Interviewer: The target is bacteriocin-protection protein, with this sequence: MNKTNPKRAGEESEARVPTDLRKALATAPKAKAKWSDLTPIARRDFISWIDSAKQPETRRRRIEKACSMLAAGKRRPCCYSIVSFNLYTALAATPKAKAQWSDLTPIERRDLISWMDSAKQQRKAHKRRIEKACVMLAAGKRRP

The starting minibinder is: PSEEVKKAIEEYIDEKEEELRKRLELVVEFAPEKSDEQIEDMFEFPFDDGYDEIVAKLSDKGFSSEEWREIEEYYKEKMKKRLKKLLKEIKSR

Computed backbone of the complex, before any changes:
């Protein structure tokens, strides 16, 4: 009677955008453009982060944050500013690294923080990269 | 927001003031090229994390979406004002 169709594995069913996120992106052109440019893995990371909210108000806020991050050119829900604060704390404790940091250009500083922010295993990987950056700076290097 | 909610928000901000001051001192030391506006922009996500804590603390009050928006606006304005005050103090030393 009924015939089963071949499975359409991997097609269209993955990385489906939640309706509330899709509506928010529709009203934020820069964020929507960046969203379309993300890898499937990066889009999944944002969706997982939004879906992990336990409170409806927190979810609403995370959707707003996602649009703001995307409009600013971010590719992951990592917080660049938090990495910066953690780095500065480590520099304060490492006199040779602090001295080398003071000699870097603003572009070199930004690139180093961006490298630390790009870590795949968010919290633990950021800490390891901050430690590596301090060791490299203390040795007089300007990039990882 | 009600006076009870305003007080809860202000107490939260007071509890976080020392952490905010320490972060501002670090930025002024390690990123001296940043303007006041650029420094304030660095706190957007820390302030959003703080609001998530306020939401969790007040989650059983049954606020409407509009009431949450008013609470968020009050929190953000008071945190921004506190940040500017602390930044002035640090730069005047």
């Amino acid at each position: 009677m009924n015939k089963t169709n071949p499975k359409r594995a991997g097609e269209e069913s993955e990385a489906r955008v939640p309706t509330d996120l899709r509506k928010a992106l529709a009203t934020a052109p820069k964020a929507k453009a960046k969203w379309s440019d993300l890898t499937p893995i990066a889009r999944r990371d944002f969706i997982s982060w939004i879906d992990s909210a336990k409170q409806p108000e927190t979810r609403r806020r995370r959707i707003e944050k996602a649009c703001s991050m995307l409009a600013a050119g971010k590719r992951r829900p990592c917080c660049y500013s938090i990495v910066s604060f953690n780095l500065y704390t480590a520099l304060a404790a490492t006199p040779k690294a602090k001295a080398q940091w003071s000699d870097l250009t603003p572009i070199e500083r930004r690139d180093l923080i961006s490298w630390m922010d790009s870590a795949k295993q968010q919290r633990k990987a950021h800490k390891r990269r901050i430690e590596k950056a301090c060791v490299m700076l203390a040795a007089g290097k300007r990039r990882p | 927001p009600s006076e009870e909610v305003k007080k809860a928000i202000e107490e939260y901000i007071d509890e976080k003031e020392e952490e905010l001051r320490k972060r501002l001192e670090l930025v002024v030391e390690f990123a001296p090229e940043k303007s006041d506006e650029q420094i304030e922009d660095m706190f957007e996500f820390p302030f959003d994390d703080g609001y998530d804590e306020i939401v969790a603390k007040l989650s059983d009050k049954g606020f409407s979406s509009e009431e949450w928006r008013e609470i968020e606006e009050y929190y953000k304005e008071k945190m921004k004002k506190r940040l500017k005050k602390l930044l002035k103090e640090i730069k005047s030393r």

Designer: All structures and binding outcomes here are computational estimates, and none has been measured.

Interviewer: The first step changes the binder's aspartate 48 to arginine, in helix 2. What happens?

Designer: The replacement is predicted to weaken binding. Asp48 forms a salt bridge with the target's Arg61 and rests against Lys65. Arginine reaches the target's Trp49, but gives up the bridge and brings positive charge near Lys65, probably trading attraction for repulsion. The starting design remains the reference.

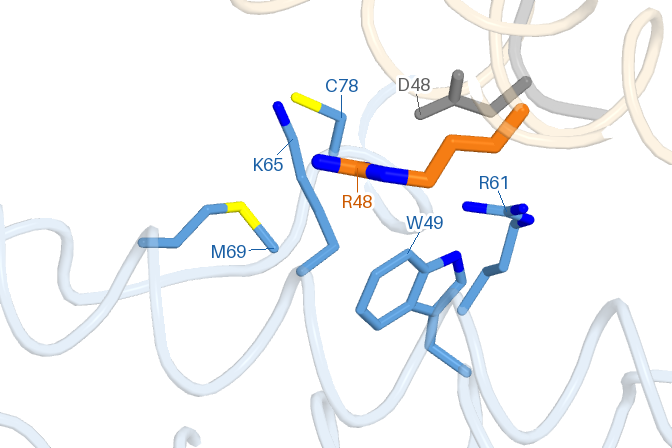
Aspartate 48 to arginine near the target's Trp49, Arg61 and Lys65, with the old side chain gray, the new one orange and target residues blue. Here and below, any dashes link polar atoms that lie close in one sampled model; a bond that most other predictions lack is treated as absent in the text.

Interviewer: What about glutamate 33 to methionine, in the binder's loop after helix 1?

Designer: That is predicted to diminish binding sharply. Glu33 lies against the target's Pro106 and pairs with Arg109. Neutral methionine cannot form that salt bridge, a plausible cause, though the new arrangement is too uncertain to describe. Glutamate stays.

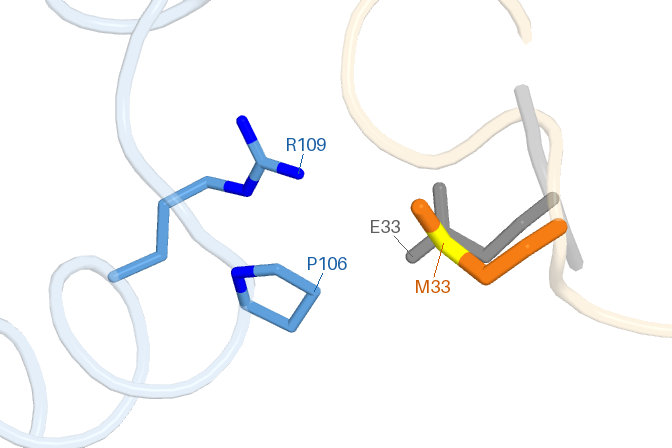
Glutamate 33 to methionine, with the target's Pro106 and Arg109.

Interviewer: And valine 55 to threonine, in helix 2?

Designer: Predicted binding is essentially unchanged. The two side chains have similar shapes, and both touch the target's Gln55 and Glu57. The binder's Asp48 picks up a salt bridge to the target's Arg62, without evident benefit. The reference keeps valine.

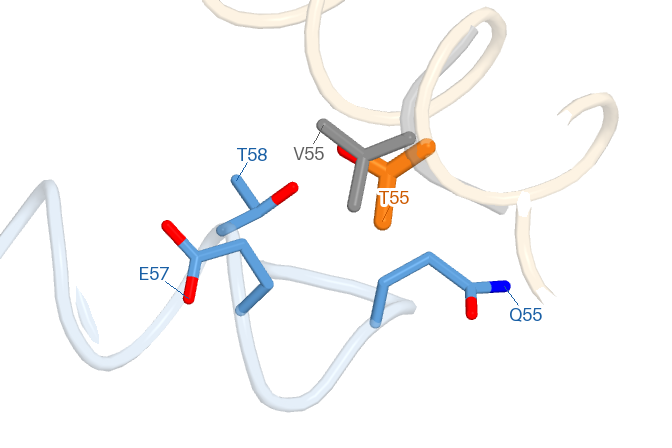
Valine 55 to threonine beside the target's Gln55, Glu57 and Thr58.

Interviewer: Next is lysine 34 to leucine, in the loop.

Designer: This one is predicted to strengthen binding, and becomes the reference. Lysine only grazes the target's Tyr88, and leucine only grazes Cys79, Ile82 and Val83. However, the binder shifts: its Met42 now meets the target's Cys79 and Val83, and its Pro46 meets Trp49, although the Asp48 bridge to Arg61 is lost. Leucine may suit these nonpolar neighbours better than a charged group does, but the gain could also come from the repositioning.

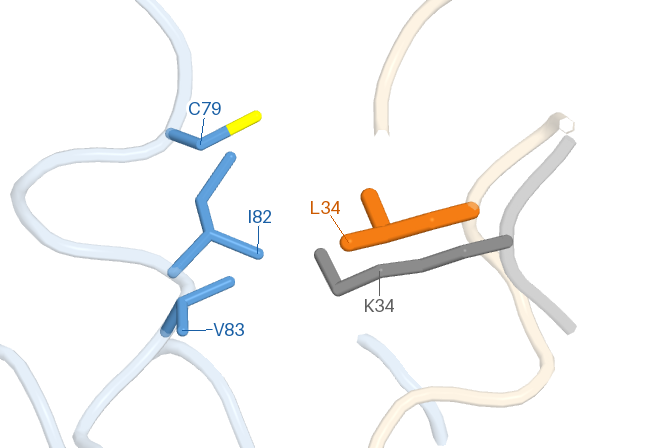
Lysine 34 to leucine near the target's Cys79, Ile82 and Val83, with the old binder laid onto the new pose.

Interviewer: Now methionine 42 to glutamine and phenylalanine 45 to glutamate in helix 2, together with glutamate 72 to glutamine and lysine 76 to arginine in helix 3?

Designer: Together they are predicted to boost binding, so all four enter the reference. The binder moves again. Position 42 trades packing on the target's Cys79, Val83 and Phe85 for a hydrogen bond to the Cys79 backbone. Position 45 leaves the target's Trp49, Met69 and Pro77 for Tyr80. Position 72 exchanges salt bridges with the target's Arg61 and Lys65 for a hydrogen bond to Thr58, while the new Arg76 lies against Arg61 despite their like charges. The binder's Asp48 also pairs with the target's Arg62. No single replacement can take the credit.

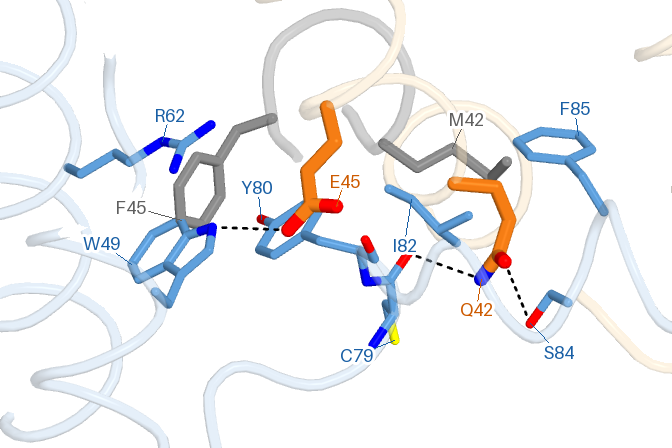
Methionine 42 to glutamine and phenylalanine 45 to glutamate near the target's Trp49, Cys79, Tyr80 and Phe85, with the old binder laid onto the new pose.

Interviewer: How does aspartate 52 to asparagine fare, in helix 2?

Designer: Binding is predicted to weaken, so aspartate stays. Asp52 rests against the target's Lys54 and hydrogen-bonds to Gln55. Asparagine keeps the bond but loses Lys54, suggesting that the negative charge helps. Despite new salt bridges elsewhere, the binder also loses the links from its Asp48 to Arg62 and its Tyr51 to Glu57.

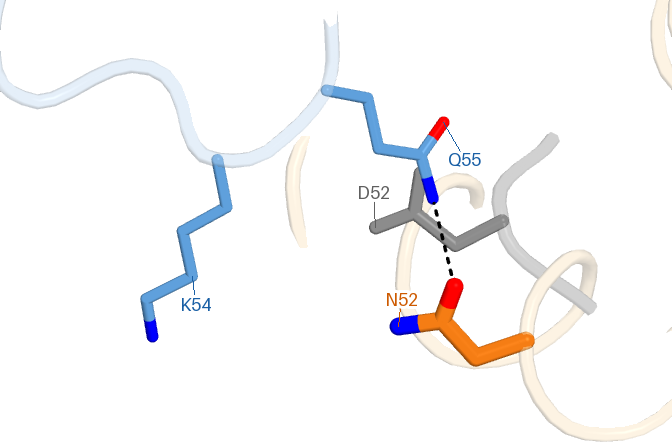
Aspartate 52 to asparagine, with the target's Lys54 and Gln55.

Interviewer: And aspartate 52 to alanine?

Designer: That is predicted to weaken binding greatly, and is set aside. Alanine hardly reaches the target's Gln55, losing both the hydrogen bond and the Lys54 contact. Read alongside asparagine, this suggests that charge and hydrogen bonding each contribute.

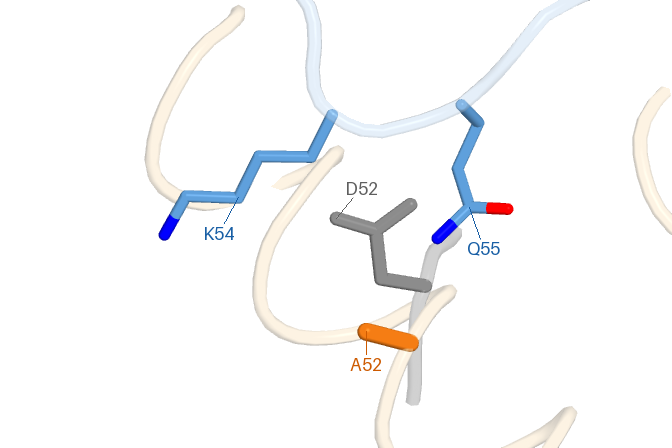
Aspartate 52 to alanine, with the target's Lys54 and Gln55.

Interviewer: What does leucine 26 to isoleucine do in helix 1?

Designer: It is predicted to diminish binding. Both side chains sit against the target's Tyr88, so the contacts offer no clear explanation. Isoleucine branches closer to the backbone and may fit the helix or the ring less comfortably. Leucine remains.

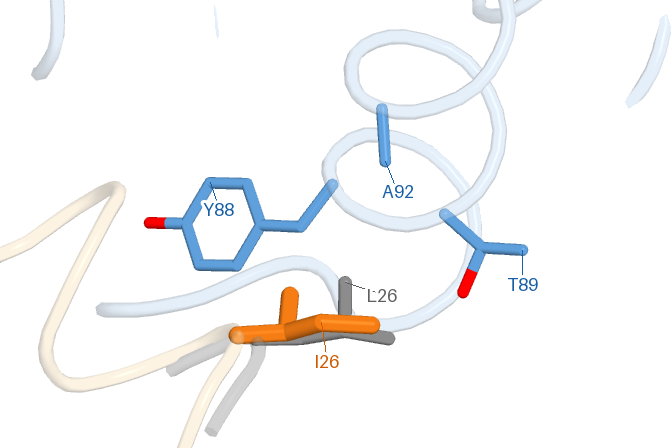
Leucine 26 to isoleucine near the target's Tyr88, Thr89 and Ala92.

Interviewer: Then glutamine 42 to isoleucine?

Designer: Predicted binding holds about level. The hydrogen bond to the target's Cys79 backbone gives way to nonpolar contact with Val83 and Phe85, apparently an even trade. The reference retains glutamine.

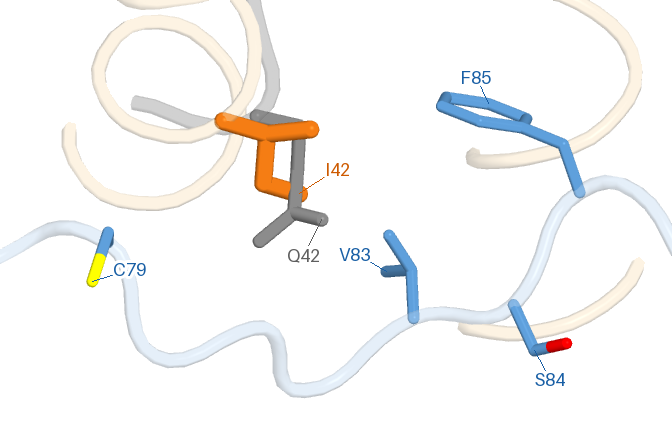
Glutamine 42 to isoleucine near the target's Cys79, Val83 and Phe85.

Interviewer: The next step combines glutamate 29 to aspartate, aspartate 48 to tyrosine, aspartate 52 to serine and arginine 69 to valine.

Designer: The set is predicted to diminish binding severely, and none is kept. In helix 1, the shorter Asp29 loses the salt bridge to the target's Lys98. Tyr48 touches the target's Gln55 and Thr58 but cannot pair with Arg62. Ser52 lets go of the target's Lys54 and Gln55, and Val69, in helix 3, leaves Arg60. The binder shifts, and its Tyr51 loses hold too. Removing acidic contacts from a basic surface is a likely cause, but the effects cannot be separated.

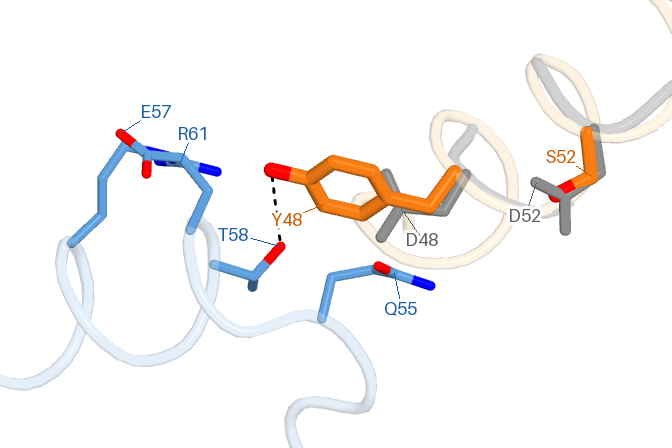
Aspartate 48 to tyrosine and aspartate 52 to serine near the target's Gln55, Glu57, Thr58 and Arg61, with the old binder laid onto the new pose.

Interviewer: What about aspartate 41 to threonine, in helix 2?

Designer: It makes no appreciable difference to predicted binding, probably because neither side chain consistently touches the target. The binder's Gln42 gains a hydrogen bond to the target's Ile82 backbone, but the reference stands.

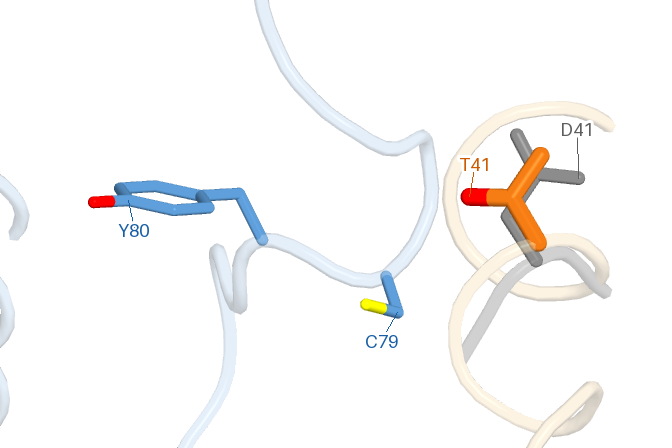
Aspartate 41 to threonine, with the target's Cys79 and Tyr80.

Interviewer: And glutamine 42 to leucine?

Designer: Here binding is predicted to weaken substantially, so glutamine stays. Leucine swaps the backbone hydrogen bond for contact with the target's Tyr80, Ser81 and Phe85. The binder shifts, separating its Asp48 from Arg62 and its Tyr51 from Glu57. Since isoleucine is tolerated, the trouble seems to be leucine's shape and the accompanying movement, more than the missing bond.

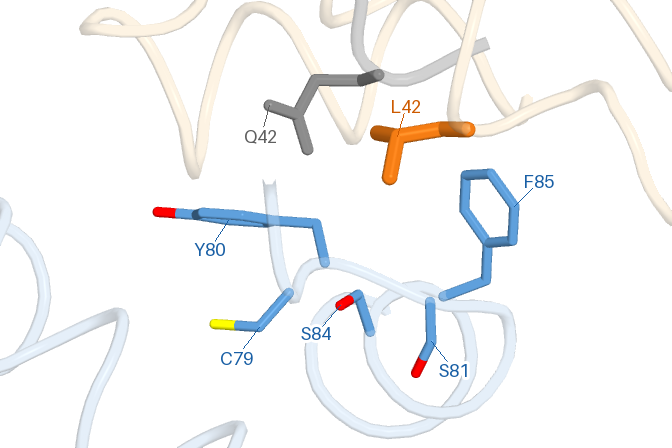
Glutamine 42 to leucine near the target's Cys79, Tyr80, Ser81 and Phe85.

Interviewer: How about glutamate 44 to lysine, also in helix 2?

Designer: The reversal is predicted to diminish binding and is dropped. Glu44 only brushes the target's Arg61 and Tyr80, and lysine finds no lasting partner. The binder moves, taking its Asp48 away from the target's Thr58 and Arg62. Charge may matter near this basic patch even without close contact.

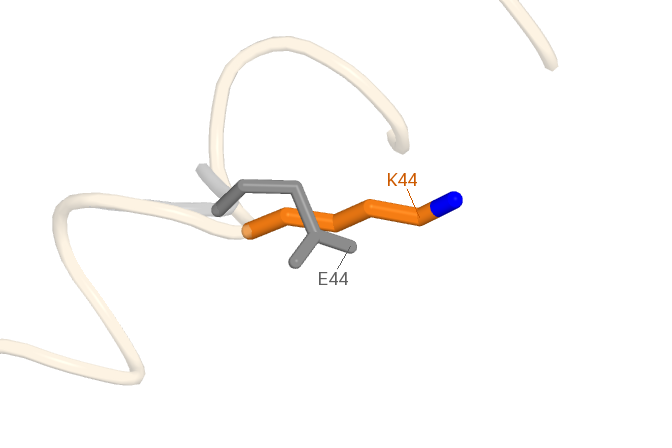
Glutamate 44 to lysine, with the old binder laid onto the new pose and no target residue close enough to draw.

Interviewer: What follows from aspartate 48 to glycine?

Designer: Glycine is predicted to weaken binding. Without a side chain, it loses the packing on the target's Thr58 and the salt bridge to Arg62, and it may also loosen the helix. Like arginine earlier, it points to a preference for an acid here. Aspartate stays.

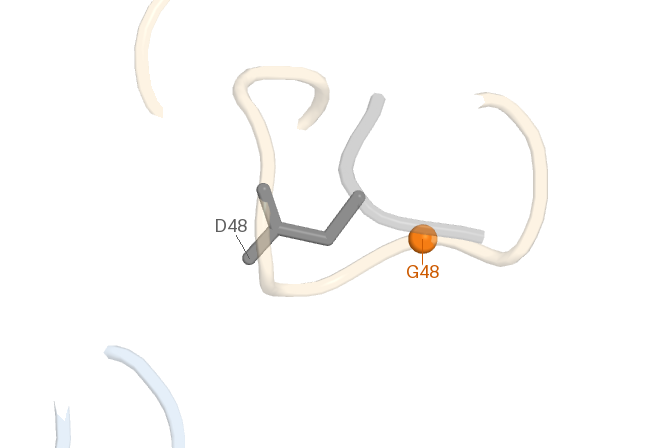
Aspartate 48 to glycine, with the old binder laid onto the new pose and no target residue near enough to show.

Interviewer: And phenylalanine 30 to isoleucine, in helix 1?

Designer: Binding is predicted to diminish. Phe30 nestles among the target's Tyr88, Leu91, Ala92, Lys98 and Trp101, with a backbone hydrogen bond to Trp101. Isoleucine retains only Tyr88 and Leu91, and the binder's Glu33 slips off Pro106. The smaller side chain probably underfills this pocket, so the ring stays.

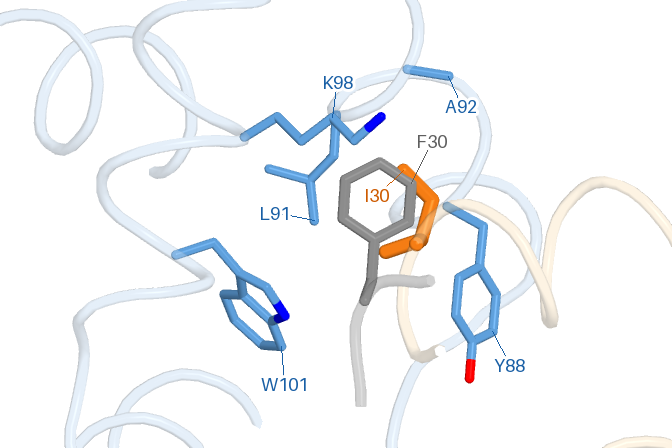
Phenylalanine 30 to isoleucine among the target's Tyr88, Leu91, Ala92, Lys98 and Trp101.

Interviewer: What about valine 27 to isoleucine, on the same helix?

Designer: The replacement is predicted to strengthen binding and joins the reference. Valine touches the target's Phe85, while isoleucine, one carbon larger, also reaches Val83, plausibly filling spare nonpolar space. The binder's Gln42 gains a hydrogen bond to the target's Ile82 backbone too, though that bond brings no evident benefit in the Thr41 variant.

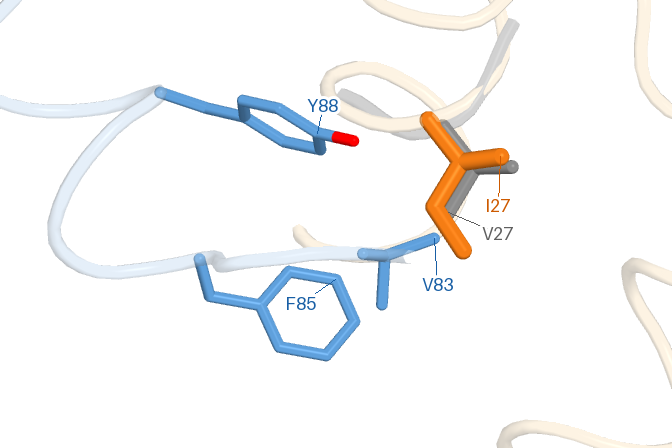
Valine 27 to isoleucine near the target's Val83, Phe85 and Tyr88.

Interviewer: And alanine 31 to leucine, in the loop?

Designer: That is predicted to weaken binding, so alanine remains. Alanine just skims the target's Tyr88, whereas leucine presses against Tyr88 and Arg109. But the binder's Ile27 loses Val83, its Leu34 loses Ile82, and its Gln42 loses the bond to Ile82. The added bulk seems to displace its neighbours.

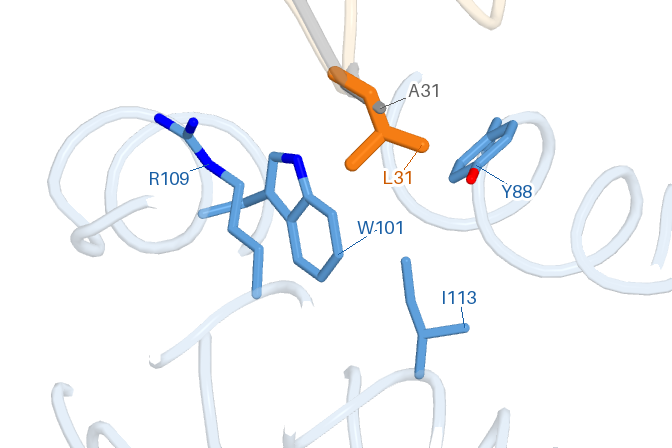
Alanine 31 to leucine near the target's Tyr88, Trp101 and Arg109.

Interviewer: Which design comes out best overall?

Designer: The one carrying Ile27, Leu34, Gln42, Glu45, Gln72 and Arg76, a combination predicted to strengthen binding greatly over the start.

Its sequence is: PSEEVKKAIEEYIDEKEEELRKRLELIVEFAPELSDEQIEDQFEEPFDDGYDEIVAKLSDKGFSSEEWREIQEYYREKMKKRLKKLLKEIKSR

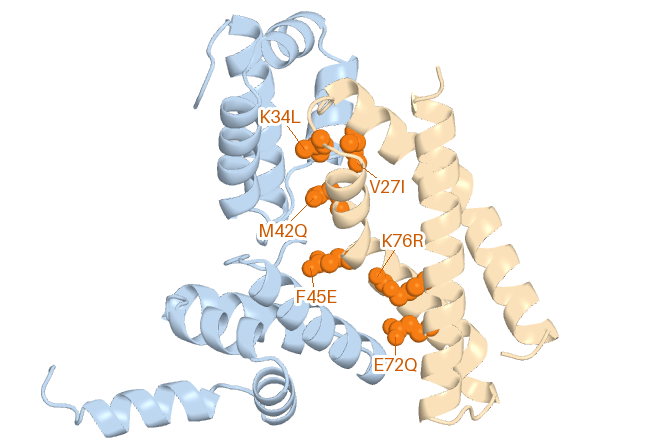
The final complex, with the target pale blue, the binder pale orange and side chains that differ from the start as orange spheres.

Interviewer: So what does this target want from a binder?

Designer: The predictions favor closely fitted nonpolar side chains on helix 1 and its loop: an aromatic ring at 30 for the pocket between the target's Tyr88 and Trp101, Leu26 against Tyr88, Ile27 against Val83 and Phe85, and Leu34 beside Ile82. Position 31 is better left small, and 42 accepts glutamine or isoleucine.

They also favor acids facing the target's basic residues: the binder's Glu33 at Arg109, Asp48 at Arg62 and Asp52 beside Lys54, whose neighbour Gln55 supplies a hydrogen bond. The binder's Glu29 pairs with Lys98 and its Tyr51 bonds to Glu57, though neither is tested alone.

Avoid positive charge at binder positions 44 and 48, removing the acids at 33, 48 or 52, shrinking Phe30, isoleucine at 26, and leucine at 31 or 42, where new local contacts come at the expense of others.